Fitting a nanobody to a mixed polar and greasy site on a methyltransferase

A surface that mixes hydrophobic and charged side chains poses an awkward problem. A binder can gain by covering the greasy parts, but any polar group it buries along the way loses its water and needs a new partner. The site here, on a SAM-dependent methyltransferase from Micromonosporaceae, is such a surface, built mostly from strands and loops. The binder is a nanobody. All structures and binding effects below come from a computer model rather than from measurement.

The target sequence is: MSADYWNGPGATKTFTHPLRLEWLPAGARVFDYGCGYGRTMAALADAGFSDVAGADISAALLERGRALRPDLTFTLIREPPYVPVETGSVDVVLLFAVLTCVPGREDQRALVAEAGRVLRPGGLLYVSDLLRHGDPARYDADGVFTTSDGAVCRHHDRPYLLGLLQDFDPVREEELTVTTMNGNEARGVQLLVRKR

The starting nanobody is: QVQLQESGGGLVQPGGSLRLSCAASGRINSFSVMGWFRQAPGKGREFVASISGGGSIIDYTDSVKGRFTISRDNAKNTMYLQMNNLKPEDTATYYCARANIALRITSVEEVAHWGQGTQVTVSS

Predicted starting complex, target first:
């Protein structure tokens, strides 16, 4: 999924992934990779997390986020997957609805590696993403599909996501059932994993 | 709106020491890089020292290496510059500087927020 999509038709999407605050250490330094306009960052700040920053590839989403919450810290991802964050400096990295926007397997591996780089030893990676659901014919062999508004996305299965995260130790998992804007059910997963 | 306030400047003899502090009015995000710049009369602002949000990446301009030490205390929302073995050429107004998410700041173009400045004068 390209920055052009998120600067155009994708800038107004409002699909909500839940945030399990009780899964996070109190006072954690949190980096929201793919933060959009900062809804999850705002929820963290409102819950008392004072050390939160986020990055996204979409300048339009970041501009919207800065207008809505001038107290939050946003930065542009200029050369994905890399972010200007110190190695080993972060307690928690969020990847909320990010892997679905990065359909290439090698790009997903590079993104997970960058998340791992910024995490301290023993830090947590919190992934939230949709799984394959509904009519199997909508997907190619890799779970790639095009939305009605032109976005190229990927939905995954659980074994694939666990394989992608194989260098981390699992901590928690929760299945999601989400009602889409069209009233259909979507299935997803939240995975909390620990950097060794 | 982050406001930065320097303190600790003053008049000192050559070879003396001063400790500058930079306090922020709002919480300094641990992802923000901070630094010190200085401006002597008739010159532009020049880089002195930079410290990353987590404190692991530190840079100094060559003329202060070994004499100045930058540090930060994120819990106290404060950055420091310990200046030892001061020389007359260190005479300047010293400015606290902050950039948003970055690893270092070494030029004035990278600075997002400036402090008001504190005067350091080194003379016999």
């Amino acid at each position: 999924m390209s920055a052009d999509y998120w600067n155009g038709p994708g800038a107004t999407k409002t699909f909500t992934h839940p945030l399990r605050l009780e899964w996070l250490p109190a006072g954690a330094r949190v980096f929201d990779y793919g933060c959009g306009y900062g809804r999850t960052m705002a929820a963290l700040a409102d819950a008392g997390f004072s050390d939160v920053a986020g990055a996204d590839i979409s300048a339009a989403l970041l501009e919207r986020g800065r207008a809505l919450r001038p107290d939050l810290t946003f930065t542009l991802i200029r050369e994905p997957p890399y972010v200007p964050v110190e190695t080993g400096s972060v307690d928690v990295v969020l990847l909320f609805a990010v892997l679905t926007c990065v359909p290439g397997r090698e790009d997903q591996r590079a993104l997970v590696a960058e998340a791992g780089r910024v995490l301290r030893p023993g830090g947590l990676l919190y992934v939230s993403d949709l799984l394959r659901h509904g009519d199997p014919a909508r997907y190619d062999a890799d779970g790639v599909f095009t939305t009605s508004d032109g976005a190229v996305c990927r939905h995954h299965d659980r074994p694939y996501l666990l394989g992608l995260l194989q260098d981390f130790d699992p901590v928690r998992e929760e299945e999601l059932t989400v009602t889409t804007m069209n009233g259909n059910e979507a299935r997803g997963v939240q995975l909390l994993v620990r950097k060794r | 709106q982050v406001q930065l306030q320097e303190s600790g400047g003053g008049l000192v003899q050559p070879g003396g020491s001063l400790r500058l502090s930079c306090a922020a009015s709002g919480r300094i995000n641990s992802f923000s890089v901070m630094g010190w710049f200085r401006q002597a009369p008739g010159k532009g602002r020049e880089f002195v020292a930079s410290i990353s949000g987590g404190g692991s990446i530190i840079d100094y301009t060559d003329s202060v290496k070994g004499r100045f030490t930058i540090s930060r205390d994120n819990a106290k929302n404060t950055m420091y510059l310990q200046m030892n073995n001061l020389k007359p050429e260190d005479t300047a107004t010293y400015y606290c500087a902050r950039a948003n998410i970055a690893l270092r700041i070494t030029s004035v173009e990278e600075v997002a927020h400036w402090g008001q400045g504190t005067q350091v004068t080194v003379s016999s």

Residues are numbered sequentially along each chain, not by an antibody scheme. At the start, the nanobody's CDR1 loop sets F31 against a patch that includes target A53, V85, V90 and the target's own F31, while binder N29 and S30 hydrogen bond to target V52 and D51, respectively. In CDR2, S52, G54 and S56 hydrogen bond to target E86. In CDR3, I101 lies against target A53, T73, T75 and P84, and L103 against target P84, V85 and E86. Each design mutates the best nanobody so far, the incumbent, and is compared with it.

The first design, S32G+L103E, raises predicted affinity and becomes the incumbent. Binder position 32 has no steady contact with the target before or after. E103 keeps the leucine's contact with target P84 but gives up V85 and E86, while binder I101 gains contacts with target F31 and V85. The loops may settle differently, but neither mutation can be credited alone.

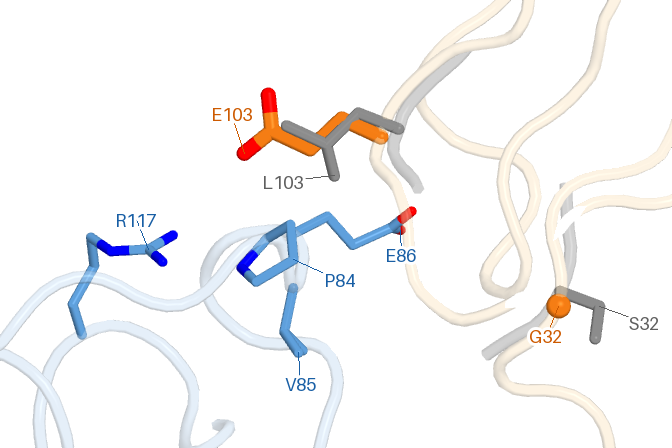
S32G+L103E near target P84, V85, E86 and R117, with old side chains gray, new ones orange and target residues blue. Here and below, any dashes link polar atoms that lie close in one sampled model; the text counts only contacts that most of the models share.

With I101Y, computed binding goes down sharply. The isoleucine rests against target F31, T73, T75 and V85, whereas the tyrosine variant cannot be placed with confidence. Its ring is probably too large for the space.

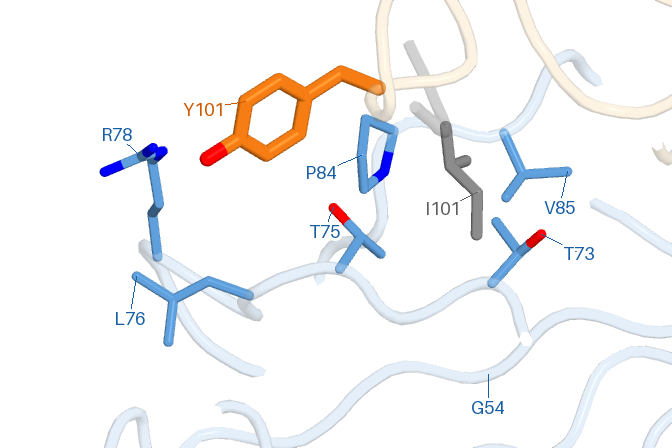
I101Y laid onto the earlier pose, near target T73, T75, P84 and V85.

S52K makes the nanobody far less likely to bind, by the model. The serine hydrogen bonds to target E86, and with lysine no reliable pose emerges. Although the new charge complements glutamate, a long side chain may not fit where a short hydroxyl does.

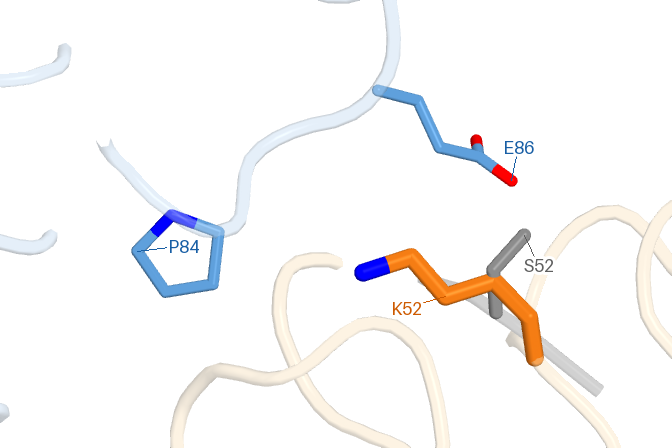
S52K beside target P84 and E86.

Next comes I101L, and predicted affinity is lower. Leucine keeps target T75 and V85 and adds P84, but loses target F31 and T73. A new backbone hydrogen bond from binder G53 to target E86 apparently does not compensate. Since the two side chains are isomers, the position of the branch seems to matter.

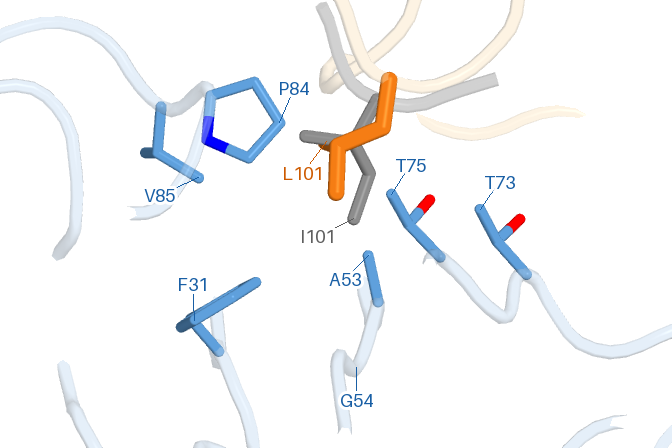
I101L among target F31, T73, T75, P84 and V85.

F31L is expected to hurt. The binder's phenylalanine spreads across target R29, V30, F31, D51, V52, A53 and V90, and without it the model is unsure where the nanobody sits. Leucine is hydrophobic too, but presumably cannot cover this patch as a flat ring does.

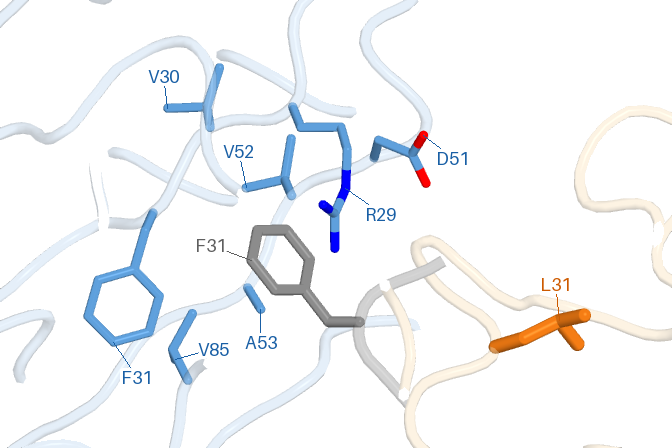
F31L overlaid on the earlier pose, with target R29, V30, F31, D51, V52 and A53.

For N29Y+E103W, predicted affinity decreases greatly. In the incumbent, N29 touches target D51 and hydrogen bonds to target T73 and the V52 backbone, while binder E103 touches target P84. The variant has no dependable pose. Lost hydrogen bonds or added bulk could be responsible, and the two mutations cannot be separated.

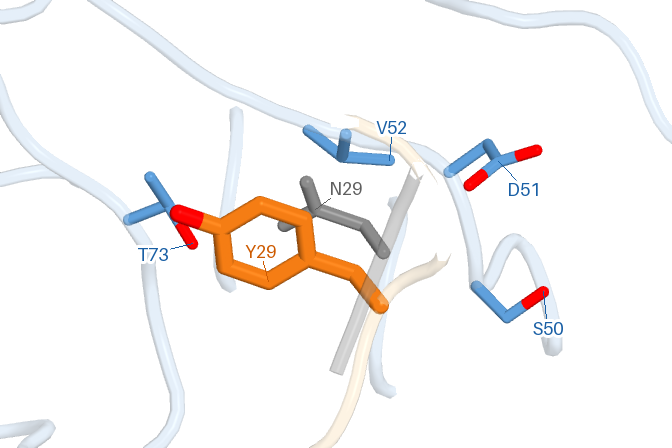
N29Y laid onto the earlier pose, near target S50, D51, V52 and T73.

G54D sends computed binding far down. The glycine backbone hydrogen bonds to target E86, and the aspartate variant finds no convincing placement. Repulsion between neighboring carboxylates is a plausible cause.

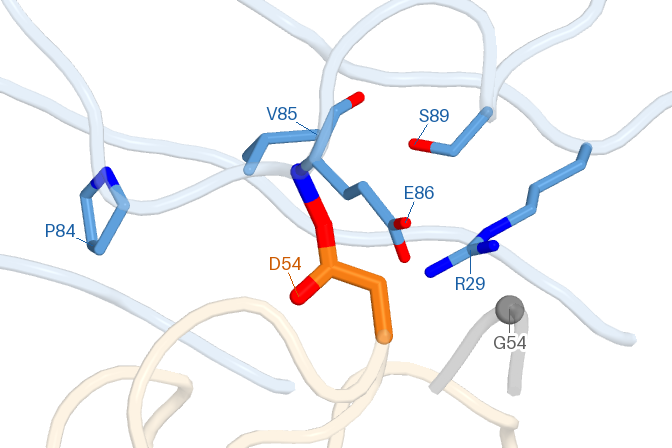
G54D with target R29, E86 and S89.

With F31I, predicted affinity is much lower. The ring that lies across target V52, A53, V90 and their neighbors is gone, and the pose becomes uncertain. As with leucine, being greasy does not seem to be enough here.

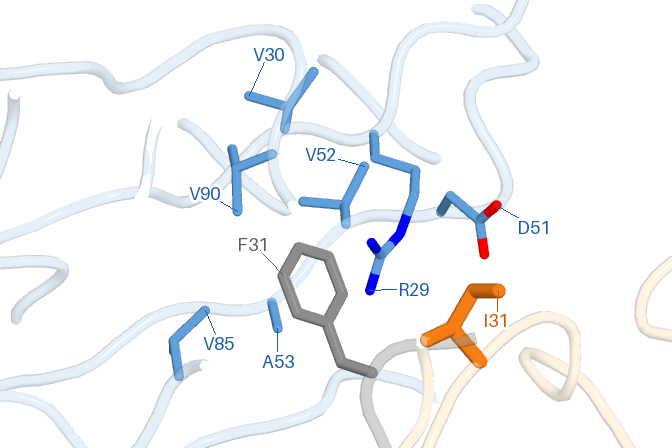
F31I superimposed on the earlier pose, among target D51, V52, A53, V85 and V90.

S30D+E103L is expected to hurt badly. Binder S30 hydrogen bonds to target R29 and D51 through both backbone and side chain, and binder E103 touches target P84. The variant cannot be positioned reliably. Aspartate beside target D51 may be repelled, but the return to leucine at binder position 103 could also contribute.

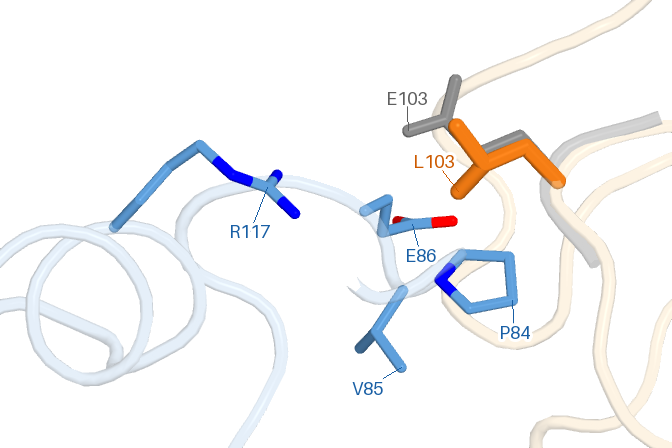
E103L laid onto the earlier pose, near target P84, V85, E86 and R117.

S30T increases predicted affinity and is carried forward. Threonine keeps a hydroxyl for hydrogen bonding to target R29 and D51, and now also nestles against D51. Elsewhere, binder E103 gains contact with target V85 as binder I101 loses it, and binder F31 loses target V30. The added methyl group probably improves the fit while preserving the polar chemistry.

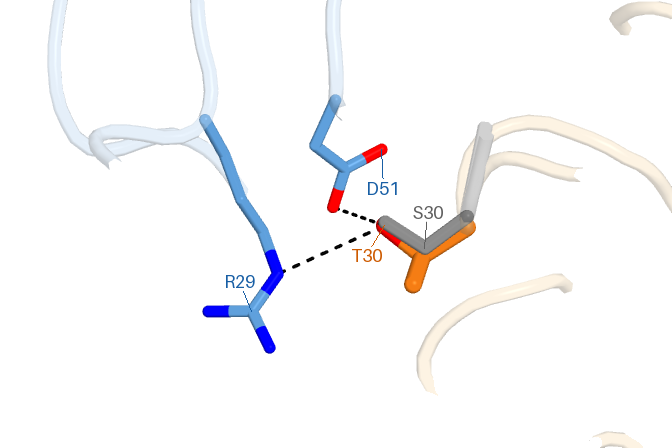
S30T beside target R29 and D51.

Under I101T, computed binding goes down. Isoleucine's packing against target F31, T73 and T75 gives way to hydrogen bonds with target T75 and the F74 backbone. Other contacts shift too: binder N100 gains a hydrogen bond to the backbone of target P70, for example, while binder R27, N29 and E103 lose packing against target D71, D51 and V85, respectively. New hydrogen bonds must pay for displaced water, and here they seem a poor exchange for hydrophobic contact.

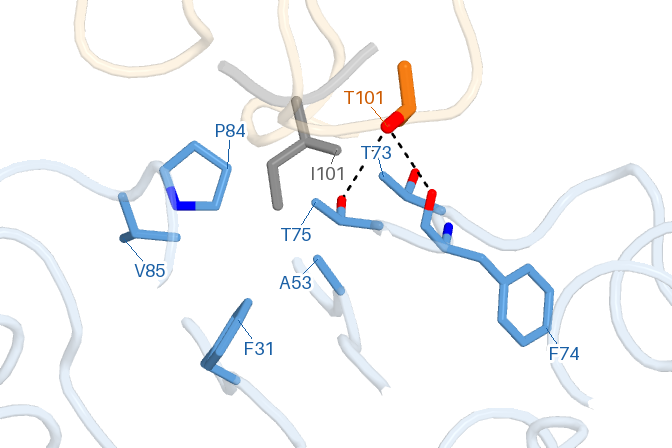
I101T with target F31, T73, F74 and T75.

The S56Y design is far less likely to bind, by the model. Serine holds target E86 with both its backbone and its hydroxyl, whereas tyrosine only leans on target P84. Losing those hydrogen bonds is the likely cost.

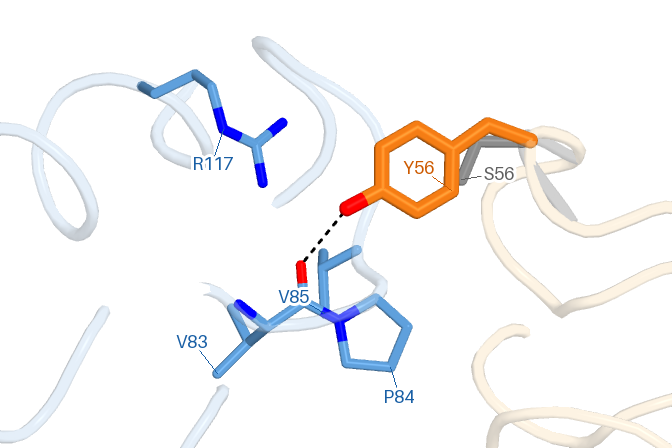
S56Y near target V83, P84, V85 and R117, with the old binder laid onto the new pose.

T30Y+F31W lowers predicted affinity steeply. It replaces both the threonine bonded to target R29 and D51 and the phenylalanine on the hydrophobic patch, leaving no trustworthy pose. Adjacent enlarged side chains may crowd the site, though either alone might be responsible.

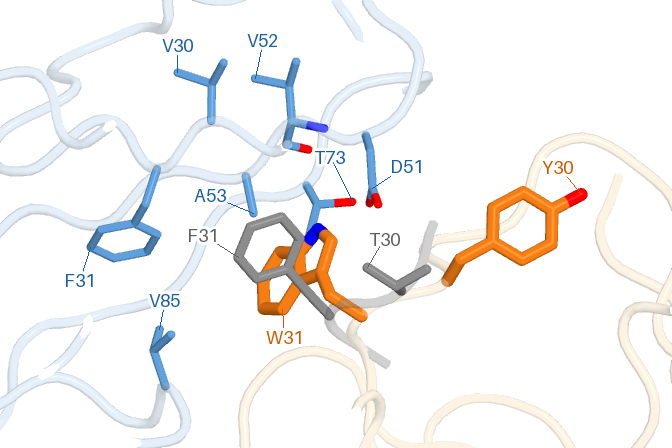
T30Y+F31W overlaid on the earlier pose, with target F31, D51, V52, A53 and V85.

G54K is expected to help, and it joins the incumbent. Lysine retains the backbone hydrogen bond to target E86 and adds packing against target R29 and E86, though it brings a positive charge close to that arginine. Set beside G54D, this suggests that there is room for a side chain and that the nearby glutamate favors a positive one.

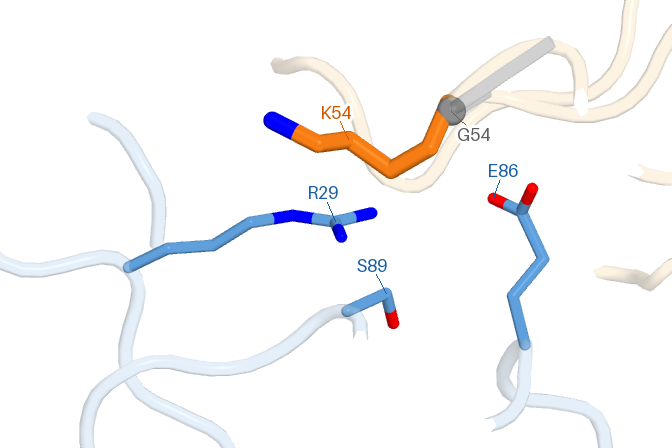
G54K beside target R29, E86 and S89.

F31L is tried again on this incumbent, and computed binding falls a long way. Phenylalanine contacts target R29, F31, D51, V52, A53, V85 and V90. Leucine makes no lasting contact, and the nanobody adopts a different pose, which suggests that the ring anchors the arrangement.

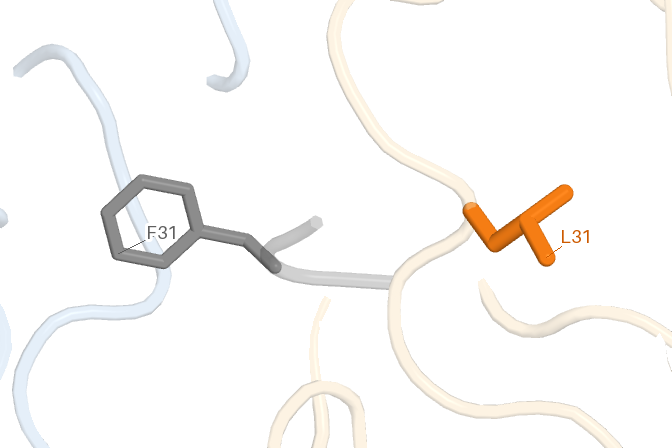
F31L with the old binder laid onto the new pose and no target residue close enough to draw.

With I101N, predicted affinity decreases sharply. Asparagine keeps target T75 but loses T73. Binder N100 and A102 gain backbone hydrogen bonds to target F74 and T75, but binder S52 and G53 lose contacts with target E86, binder E103 leaves target V85, and binder R27 approaches the like charge of target R69. As with threonine, a polar residue here seems to unsettle distant parts of the interface.

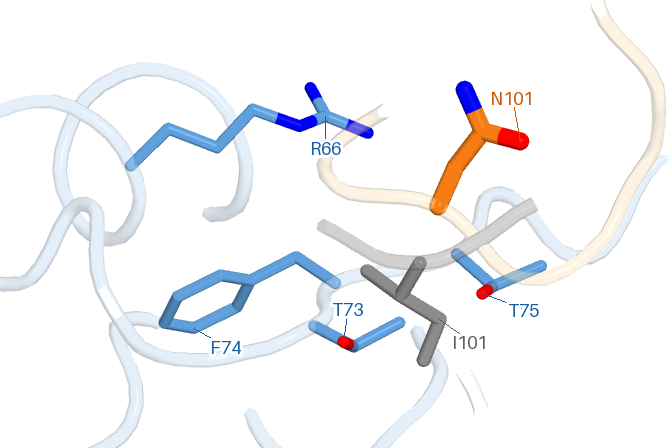
I101N near target R66, T73, F74 and T75, with the old binder laid onto the new pose.

A99R+A102M leaves the nanobody much less likely to bind, by the model. Binder position 99 makes no steady target contact as either residue, and methionine at 102 rests on target P84, which alanine only grazes. These contacts do not explain the loss.

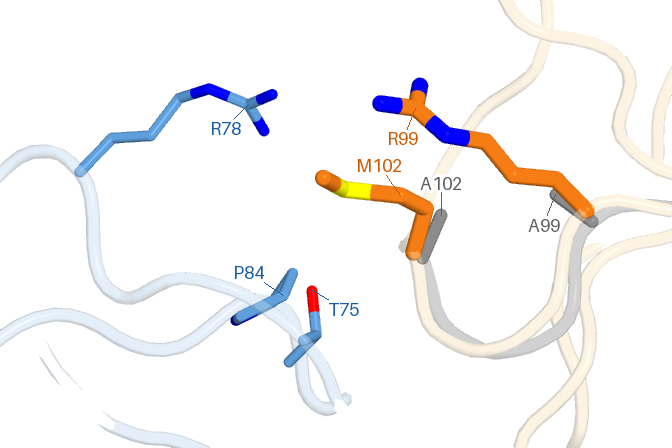
A99R+A102M with target T75, R78 and P84.

The best design overall carries S30T+S32G+G54K+L103E. Its predicted affinity is far higher than that of the starting nanobody, and its interface is modelled with moderate confidence.

Its sequence is: QVQLQESGGGLVQPGGSLRLSCAASGRINTFGVMGWFRQAPGKGREFVASISGKGSIIDYTDSVKGRFTISRDNAKNTMYLQMNNLKPEDTATYYCARANIAERITSVEEVAHWGQGTQVTVSS

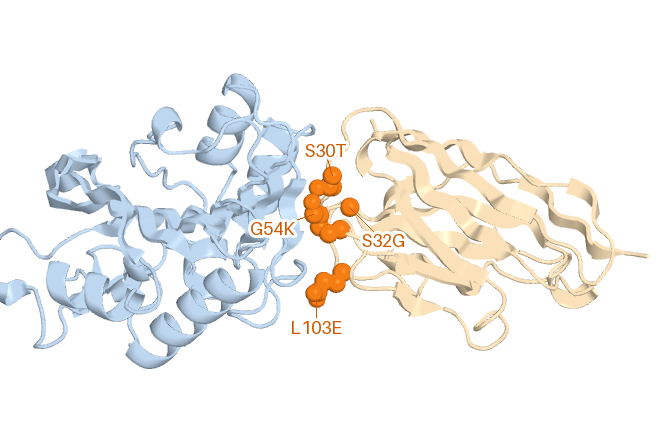
The whole final complex, with the target pale blue, the binder pale orange and the side chains that differ from the start as orange spheres.

For this target, the predictions favor well-fitted hydrophobic side chains flanked by compact polar ones. Binder position 31 does best with phenylalanine on the patch around target A53, V85 and V90, where leucine and isoleucine fall short. Binder position 101 prefers isoleucine against target T73 and T75 over leucine, tyrosine, threonine or asparagine.

Around them, the model favors threonine at binder position 30, facing target R29 and D51, and serines at binder positions 52 and 56 with lysine at 54, all gathered around target E86. Binder N29, G32 and E103 belong to the best design too, but were only ever changed alongside another residue. The predictions argue against an acid at binder position 54, against bulky replacements for the small hydrogen-bonding residues, and against trading a snug hydrophobic contact for extra hydrogen bonds.